The binder covers a helical surface on an Hpt domain-containing protein from Aestuariicella hydrocarbonica, where leucine, valine and alanine side chains lie among charged and polar ones. It is a nanobody, numbered sequentially along its chain rather than by an antibody scheme. All structures and binding changes described here are computed, not measured.

Target: MQSAVLEEFRRCADPYVEELSVAIAGQDRSGVRALAHKLKSSCRAIGASALGDQCEVLEQLAEDGSWDKLQALELRVQLLMAKVIEAIDAVVDA

Starting nanobody: QVQLQESGGGLVQAGGSLRLSCAASGSISSDNLMGWYRQAPGKQREFVAISIGGSTIYAGSVKGRFTISRDNAKNTVYLQMNSLEPEDTAVYYCNVRTEDGQYWGQGTQVTVSA

Structure prediction before any mutation:
């Protein structure tokens, strides 16, 4: 059922936002990579292609990218996550 | 380029409320991130809440108790903190993220006594 996949993504979204913020603040490159990989897979499961593509870029750059670049990618991921959350909430609340 | 001025911190008893404000100088659009982070003694800085593109995201530990709001005309973000607990004790930092970089305020101390 498609609503079950959306509900699972919604349930996991707040923890992912928090864990990504912590990993970036702590300069934990392997943590950033792991979180980006998991979020990318979850995004593709619900068809959130733009968010999934940004997670892939973040994953690819996690080990070698500058912290300025990783922080900018986090901003884009957080923006797109917020938009996806709003879209899910609109469907679930309807 | 962007300077941030936080206010509203202080000492409050458990169960109480505080409202933090952060005014930003400089050019900020609604598509830029404004938000709040906090750091307790001996801990890493953690995410509290962000406002970006008309949307909000909260850390699970504060959801339902804290409300972020934003006045884009005044370049100001607010954090209404209700039902405060001793575990909310921390220095709260305003954060703005733009295409040009990331900016932090000086922090405001929030202390919640039992």
């Amino acid at each position: 059922m498609q609503s079950a996949v959306l509900e699972e993504f919604r349930r996991c979204a707040d923890p992912y936002v928090e864990e990504l913020s912590v990993a970036i603040a702590g300069q934990d490159r392997s943590g950033v990579r792991a979180l980006a990989h998991k979020l990318k897979s979850s995004c593709r499961a619900i068809g959130a292609s733009a968010l999934g593509d940004q997670c892939e870029v973040l994953e690819q750059l996690a080990e070698d990218g500058s912290w300025d670049k990783l922080q900018a990618l986090e901003l884009r991921v957080q923006l797109l996550m917020a938009k996806v959350i709003e879209a899910i909430d609109a469907v679930v609340d309807a | 380029q962007v300077q941030l001025q936080e206010s509203g911190g202080g000492l409050v008893q458990a169960g109480g409320s505080l409202r933090l404000s952060c005014a930003a100088s400089g050019s900020i659009s609604s598509d830029n991130l404004m938000g709040w982070y906090r750091q307790a003694p001996g801990k890493q800085r953690e995410f509290v809440a962000i406002s970006i593109g008309g949307s909000t995201i909260y850390a699970g530990s504060v959801k339902g108790r804290f409300t972020i709001s934003r006045d884009n005309a005044k370049n100001t973000v607010y954090l209404q903190m209700n039902s405060l607990e001793p575990e909310d004790t921390a220095v709260y930092y305003c954060n703005v993220r733009t295409e040009d970089g990331q900016y932090w305020g000086q922090g405001t101390q929030v202390t919640v006594s039992a």

At the outset, the nanobody's CDR2 lies against target Val17, Gln78, Leu79, Ala82 and Glu86. CDR1 and CDR3 both reach target Leu75, while framework Phe47 rests on target Val17, Glu18 and Ser21.

## Variant 1: positions 52 and 58

Ile52Leu+Tyr58Ser is predicted to improve binding and becomes the running best. Binder residue 52 trades target Leu79 for Ala82, Lys83 and Glu86. Ser58 makes a backbone hydrogen bond with target Asp14, which the tyrosine only grazed. The pose shifts, bonding binder Tyr37 to target Gln78 and separating the like charges of binder Lys63 and target Arg10, although binder Ser55 loses its bond to target Glu86. The gain may reflect this overall reseating.

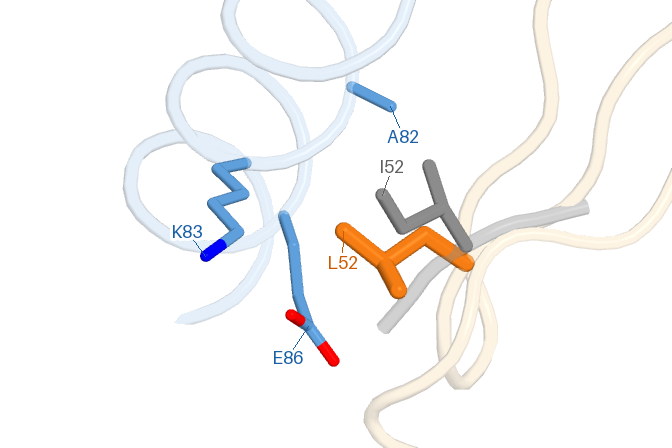
Ile52Leu beside target Ala82, Lys83 and Glu86, with the old side chain gray, the new one orange and target residues blue. Throughout, dashed lines are the polar contacts of just the one model drawn; the text follows the consensus of the predictions, so the two can differ.

## Variant 2: positions 33, 54 and 58

With Leu33Gly+Gly54Ser+Ser58Arg, predicted affinity is far lower, and no reliable pose emerges. Glycine removes the side chain that covered target Leu79, while arginine adds bulk beside target Asp14. Either could matter more than the change at Gly54, which only brushed target Glu86.

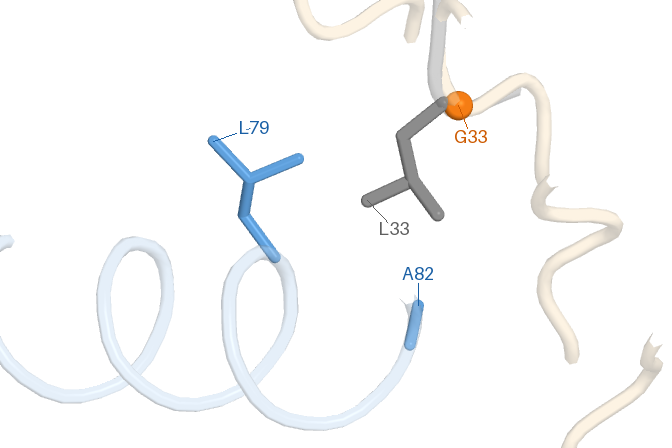
Leu33Gly near target Leu79 and Ala82, overlaid on the earlier pose.

## Variant 3: positions 57, 58 and 100

Ile57Arg+Ser58Tyr+Asp100Phe is predicted to weaken binding greatly, leaving the nanobody's placement uncertain. Ile57 sat against target Asp14, Val17, Met81, Ala82 and Ile85, a mostly nonpolar patch likely to suit a charge poorly. Tyr58 reverses an earlier substitution, and Asp100 had no stable contact to lose.

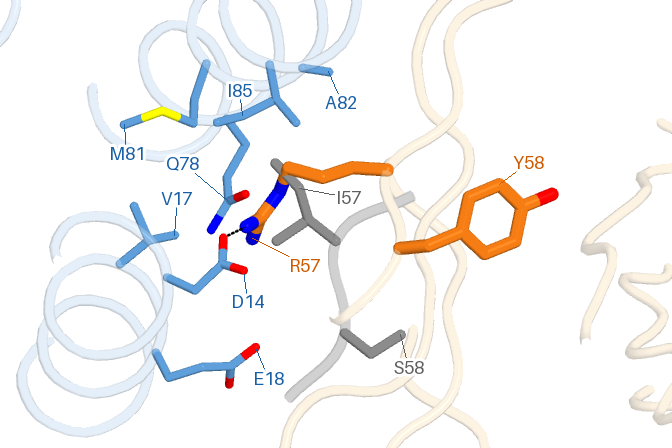
Ile57Arg+Ser58Tyr with target Asp14, Val17, Met81, Ala82 and Ile85.

## Variant 4: positions 53, 54 and 97

With Gly53Ser+Gly54Arg+Arg97Val, the modelled interface deteriorates sharply and has no dependable geometry. Both glycines lay at the edge of target Glu86, and Arg97 leaned on target Leu75 and hydrogen-bonded to its backbone. Glycine permits turns that other residues resist, so loop strain is possible, but the three effects cannot be separated.

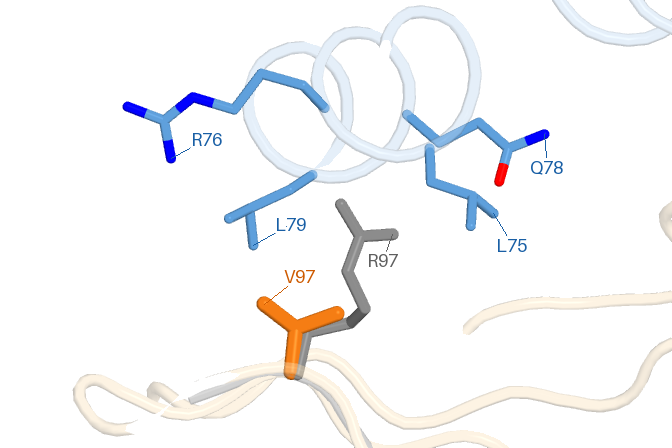
Arg97Val near target Leu75, Gln78 and Leu79, overlaid on the earlier pose.

## Variant 5: positions 55, 57 and 58

Ser55Phe+Ile57Lys+Ser58Arg is predicted to impair binding severely, and no convincing complex forms. Phenylalanine cannot reproduce the hydrogen bond from Ser55 to target Asp89. Lysine again brings charge to the nonpolar patch, and the small residue beside target Asp14 is replaced too.

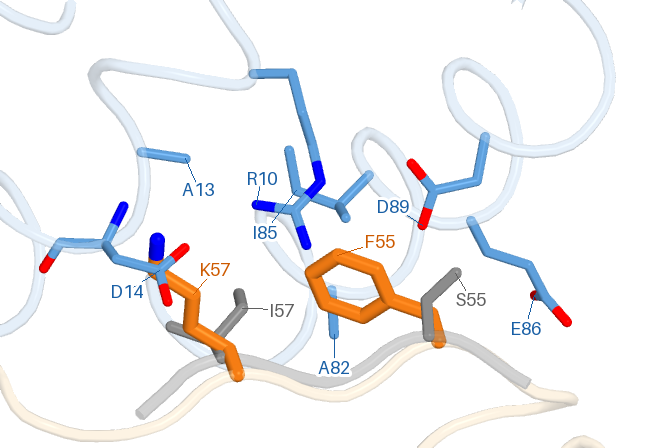
Ser55Phe+Ile57Lys among target Asp14, Ala82, Ile85, Glu86 and Asp89, overlaid on the earlier pose.

## Variant 6: positions 52, 57 and 59

Predicted affinity is much lower for Leu52Ser+Ile57Asn+Ala59Lys, whose pose is unresolved. Two hydrophobic side chains that met around target Ala82 become polar, probably sacrificing packing. Lysine might complement target Glu18, but it needs far more room than the alanine that rested there.

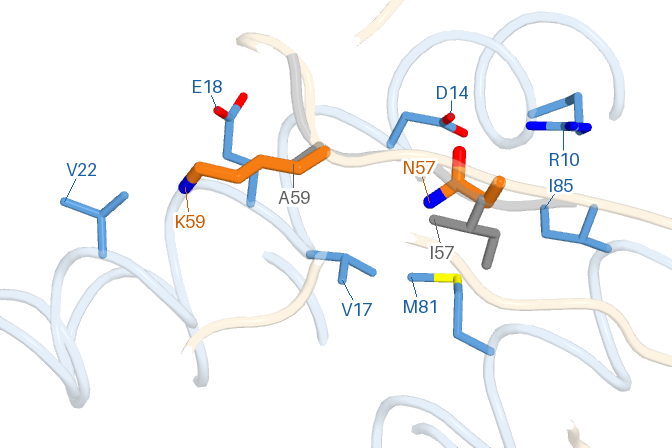
Ile57Asn+Ala59Lys near target Val17, Glu18, Met81 and Ile85, overlaid on the earlier pose.

## Variant 7: positions 57 and 58

Ile57Arg+Ser58Tyr is predicted to weaken binding drastically, again without a trustworthy pose. The loss in variant 3 therefore does not require Asp100Phe. Since the starting design accommodates Tyr58, the likelier cause is arginine replacing the isoleucine against target Val17, Met81 and Ile85.

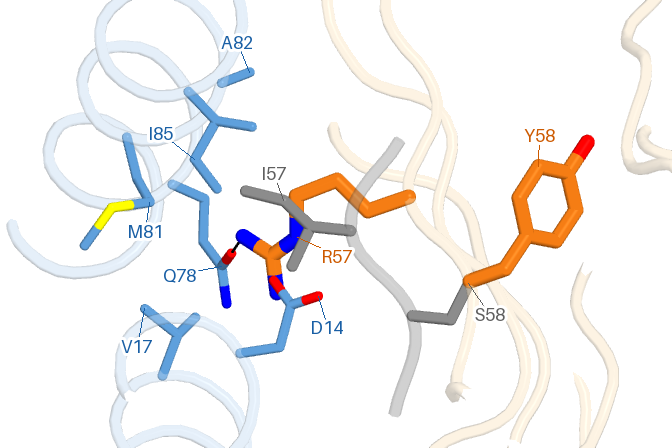
Ile57Arg+Ser58Tyr with target Asp14, Val17, Gln78, Met81 and Ile85.

## Variant 8: positions 52 and 53

Under Leu52Val+Gly53Val, the modelled interface deteriorates so much that its arrangement is unclear. The shorter Val52 may fail to span target Ala82, Lys83 and Glu86. Gly53 made little contact, so any cost there would more plausibly come from crowding or backbone strain.

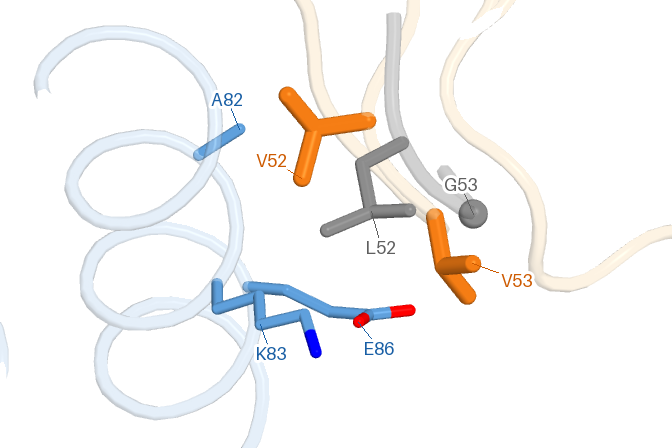
Leu52Val+Gly53Val beside target Ala82, Lys83 and Glu86, overlaid on the earlier pose.

## Variant 9: positions 57, 97 and 102

Ile57Val+Arg97His+Gln102Gly is predicted to impair binding heavily, with no settled pose. Valine offers the nonpolar patch one carbon fewer, while the other substitutions alter both CDR3 residues touching target Leu75, Arg97 firmly and Gln102 lightly. Several small packing losses may add up.

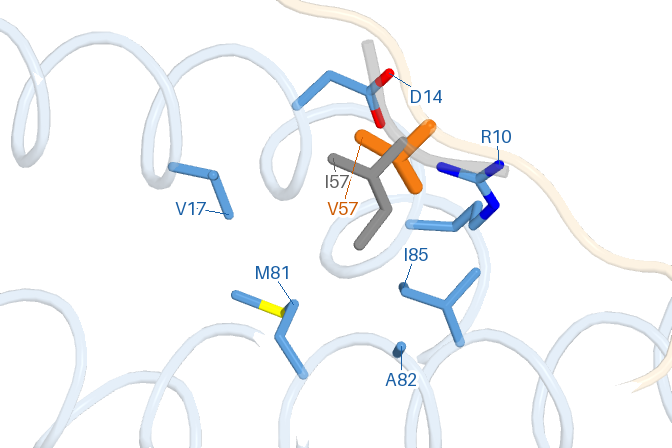
Ile57Val near target Val17, Met81, Ala82 and Ile85, overlaid on the earlier pose.

## Variant 10: positions 50 and 52

For Ile50Thr+Leu52Ile, predicted affinity is far lower and the docking is uncertain. Threonine shrinks the side chain lying on target Gln78. Isoleucine, the original residue 52, branches closer to the backbone than leucine and may fit the shifted pose less well.

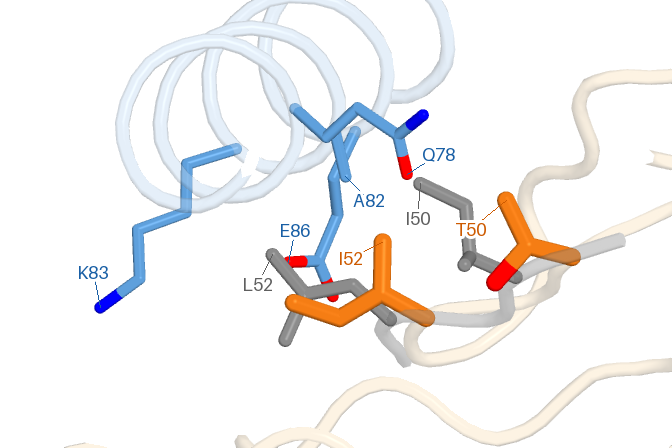
Ile50Thr+Leu52Ile with target Gln78, Ala82, Lys83 and Glu86.

## Variant 11: positions 56, 59 and 97

Thr56Asp+Ala59Lys+Arg97Phe is predicted to weaken binding greatly and yields no credible placement. Thr56 met target Arg10 through a backbone hydrogen bond, so an opposite charge need not help. Lys59 could crowd target Glu18, and a rigid ring replaces the flexible arginine on target Leu75.

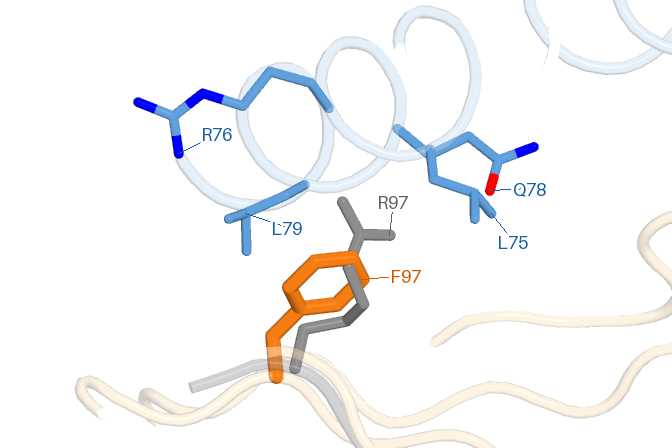
Arg97Phe near target Leu75, Arg76 and Leu79, overlaid on the earlier pose.

## Variant 12: positions 54 and 101

Gly54Arg+Gly101Ala is predicted to strengthen binding, and both substitutions enter the running best. Where glycine only skimmed target Glu86, Arg54 reaches out to form a salt bridge with target Asp93. Residue 101 has no stable contact before or after, so the bridge is the likelier benefit. Binder Ile50 and Ile57 lose contact with target Gln78 and Ile85, respectively.

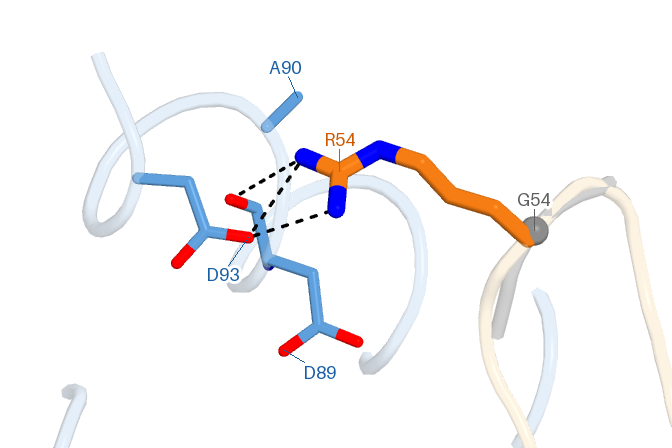
Gly54Arg beside target Asp89, Ala90 and Asp93.

## Variant 13: positions 52 and 59

With Leu52Glu+Ala59Lys, predicted affinity is much lower, and the model cannot place the nanobody with confidence. Glutamate could pair with target Lys83, but it replaces a leucine that also touched Glu86, so repulsion is plausible. Lys59, beside target Glu18, now features in three large predicted losses, though never alone.

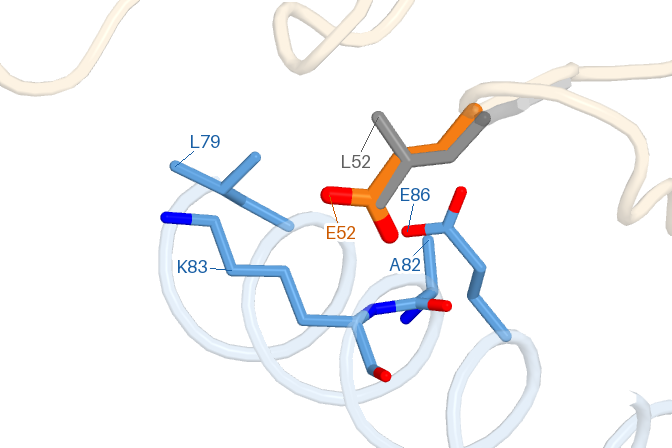
Leu52Glu near target Ala82, Lys83 and Glu86, overlaid on the earlier pose.

## Variant 14: positions 33 and 54

Leu33Tyr+Arg54His makes the modelled interface deteriorate markedly. Tyr33 keeps target Leu79 and adds Ala82, but the pose shifts and binder Leu52 leaves target Glu86. Histidine, shorter and mostly neutral, loses the bridge to target Asp93. The ring's extra contact apparently cannot offset these changes.

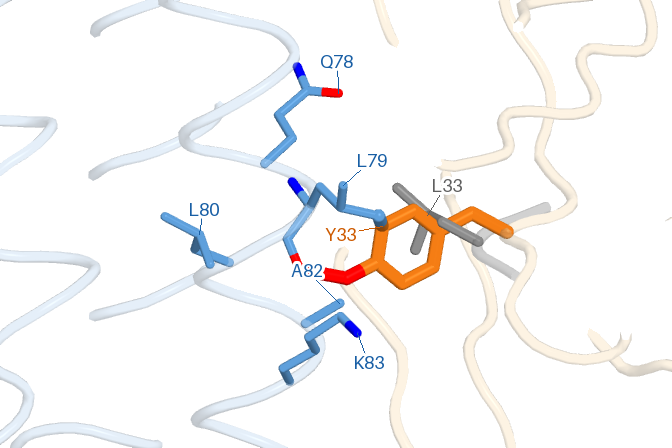
Leu33Tyr beside target Gln78, Leu79, Ala82 and Lys83.

## Variant 15: positions 97 and 102

Arg97Val+Gln102Asn is predicted to improve binding and is carried forward. Val97 gives up arginine's hydrogen bonds to target Gln78 and the Leu75 backbone, but covers both Leu75 and Leu79. Asn102 settles onto target Leu75, which glutamine hardly reached. A compact hydrophobic residue seems to suit this leucine pair. Arg54 and Val97 now coexist in the running best, pointing suspicion in variant 4 toward Gly53Ser, though the background differs.

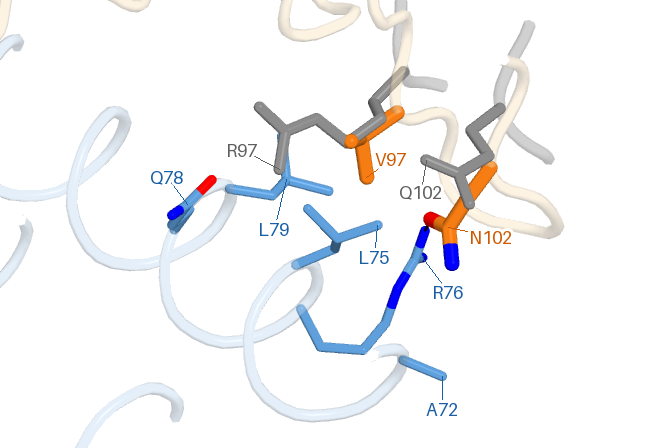
Arg97Val+Gln102Asn with target Leu75, Arg76, Gln78 and Leu79.

## Variant 16: positions 33, 52 and 55

Predicted affinity is higher with Leu33Asn+Leu52Arg+Ser55Thr, the new running best. Asn33 keeps leucine's contact with target Leu79 and hydrogen-bonds to the backbone of target Gln78. Arg52 still lies across target Ala82 and Lys83 and adds a salt bridge to Glu86. Binder Asp31 now pairs with target Lys83, perhaps offsetting the like charge of Arg52. Thr55 preserves serine's packing on target Ile85 and Glu86 and its bond to Asp89.

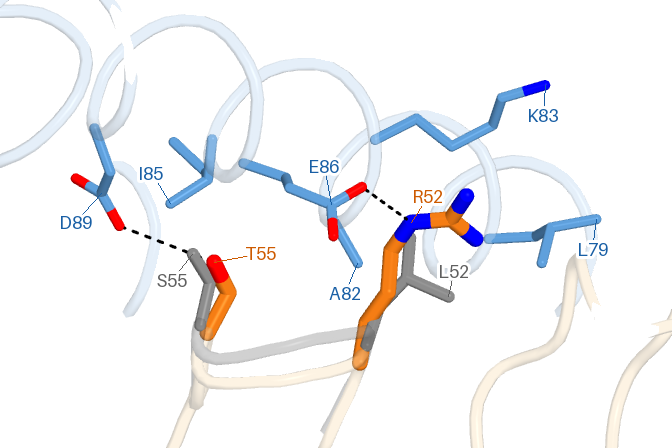
Leu52Arg+Ser55Thr with target Ala82, Lys83, Ile85, Glu86 and Asp89.

## The resulting design

The best design overall is variant 16, which accumulates the changes of variants 1, 12 and 15. Its modelled interface is confident, and its predicted binding is far better than that of the starting nanobody.

Final nanobody: QVQLQESGGGLVQAGGSLRLSCAASGSISSDNNMGWYRQAPGKQREFVAISRGRTTISAGSVKGRFTISRDNAKNTVYLQMNSLEPEDTAVYYCNVVTEDANYWGQGTQVTVSA

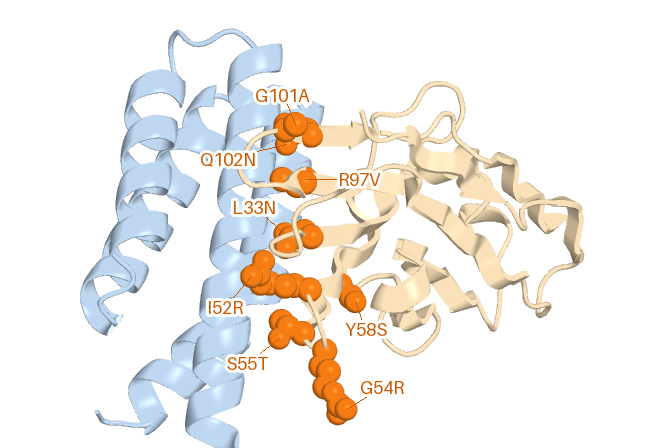
The final complex, with the target pale blue, the binder pale orange and side chains that differ from the start as orange spheres.

## What this target asks of a binder

The predictions favor hydrophobic packing at two sites: binder Ile57 against target Val17 and Ala82, and Val97 against target Leu75 and Leu79. Framework Phe47 and CDR2 Ile50 add packing on target Val17 and Gln78, respectively.

Around these, they favor well-placed polar groups. Binder position 52 suits a side chain that spans target Ala82 and Lys83, with arginine also pairing with Glu86. Position 55 suits a small hydroxyl residue for target Asp89, position 58 a serine beside target Asp14, and positions 33 and 102 asparagines near target Gln78 and Arg76. Binder Asp31 and Lys63 complement target Lys83 and Asp14. Arg54 accompanies a predicted gain, although its bridge to target Asp93 is not among the final contacts.

The predictions disfavor charged or polar residues at binder position 57, short or acidic ones at 52, lysine at 59 and replacement of Gly53. Because every variant combines substitutions, these preferences are inferred from patterns rather than established one residue at a time.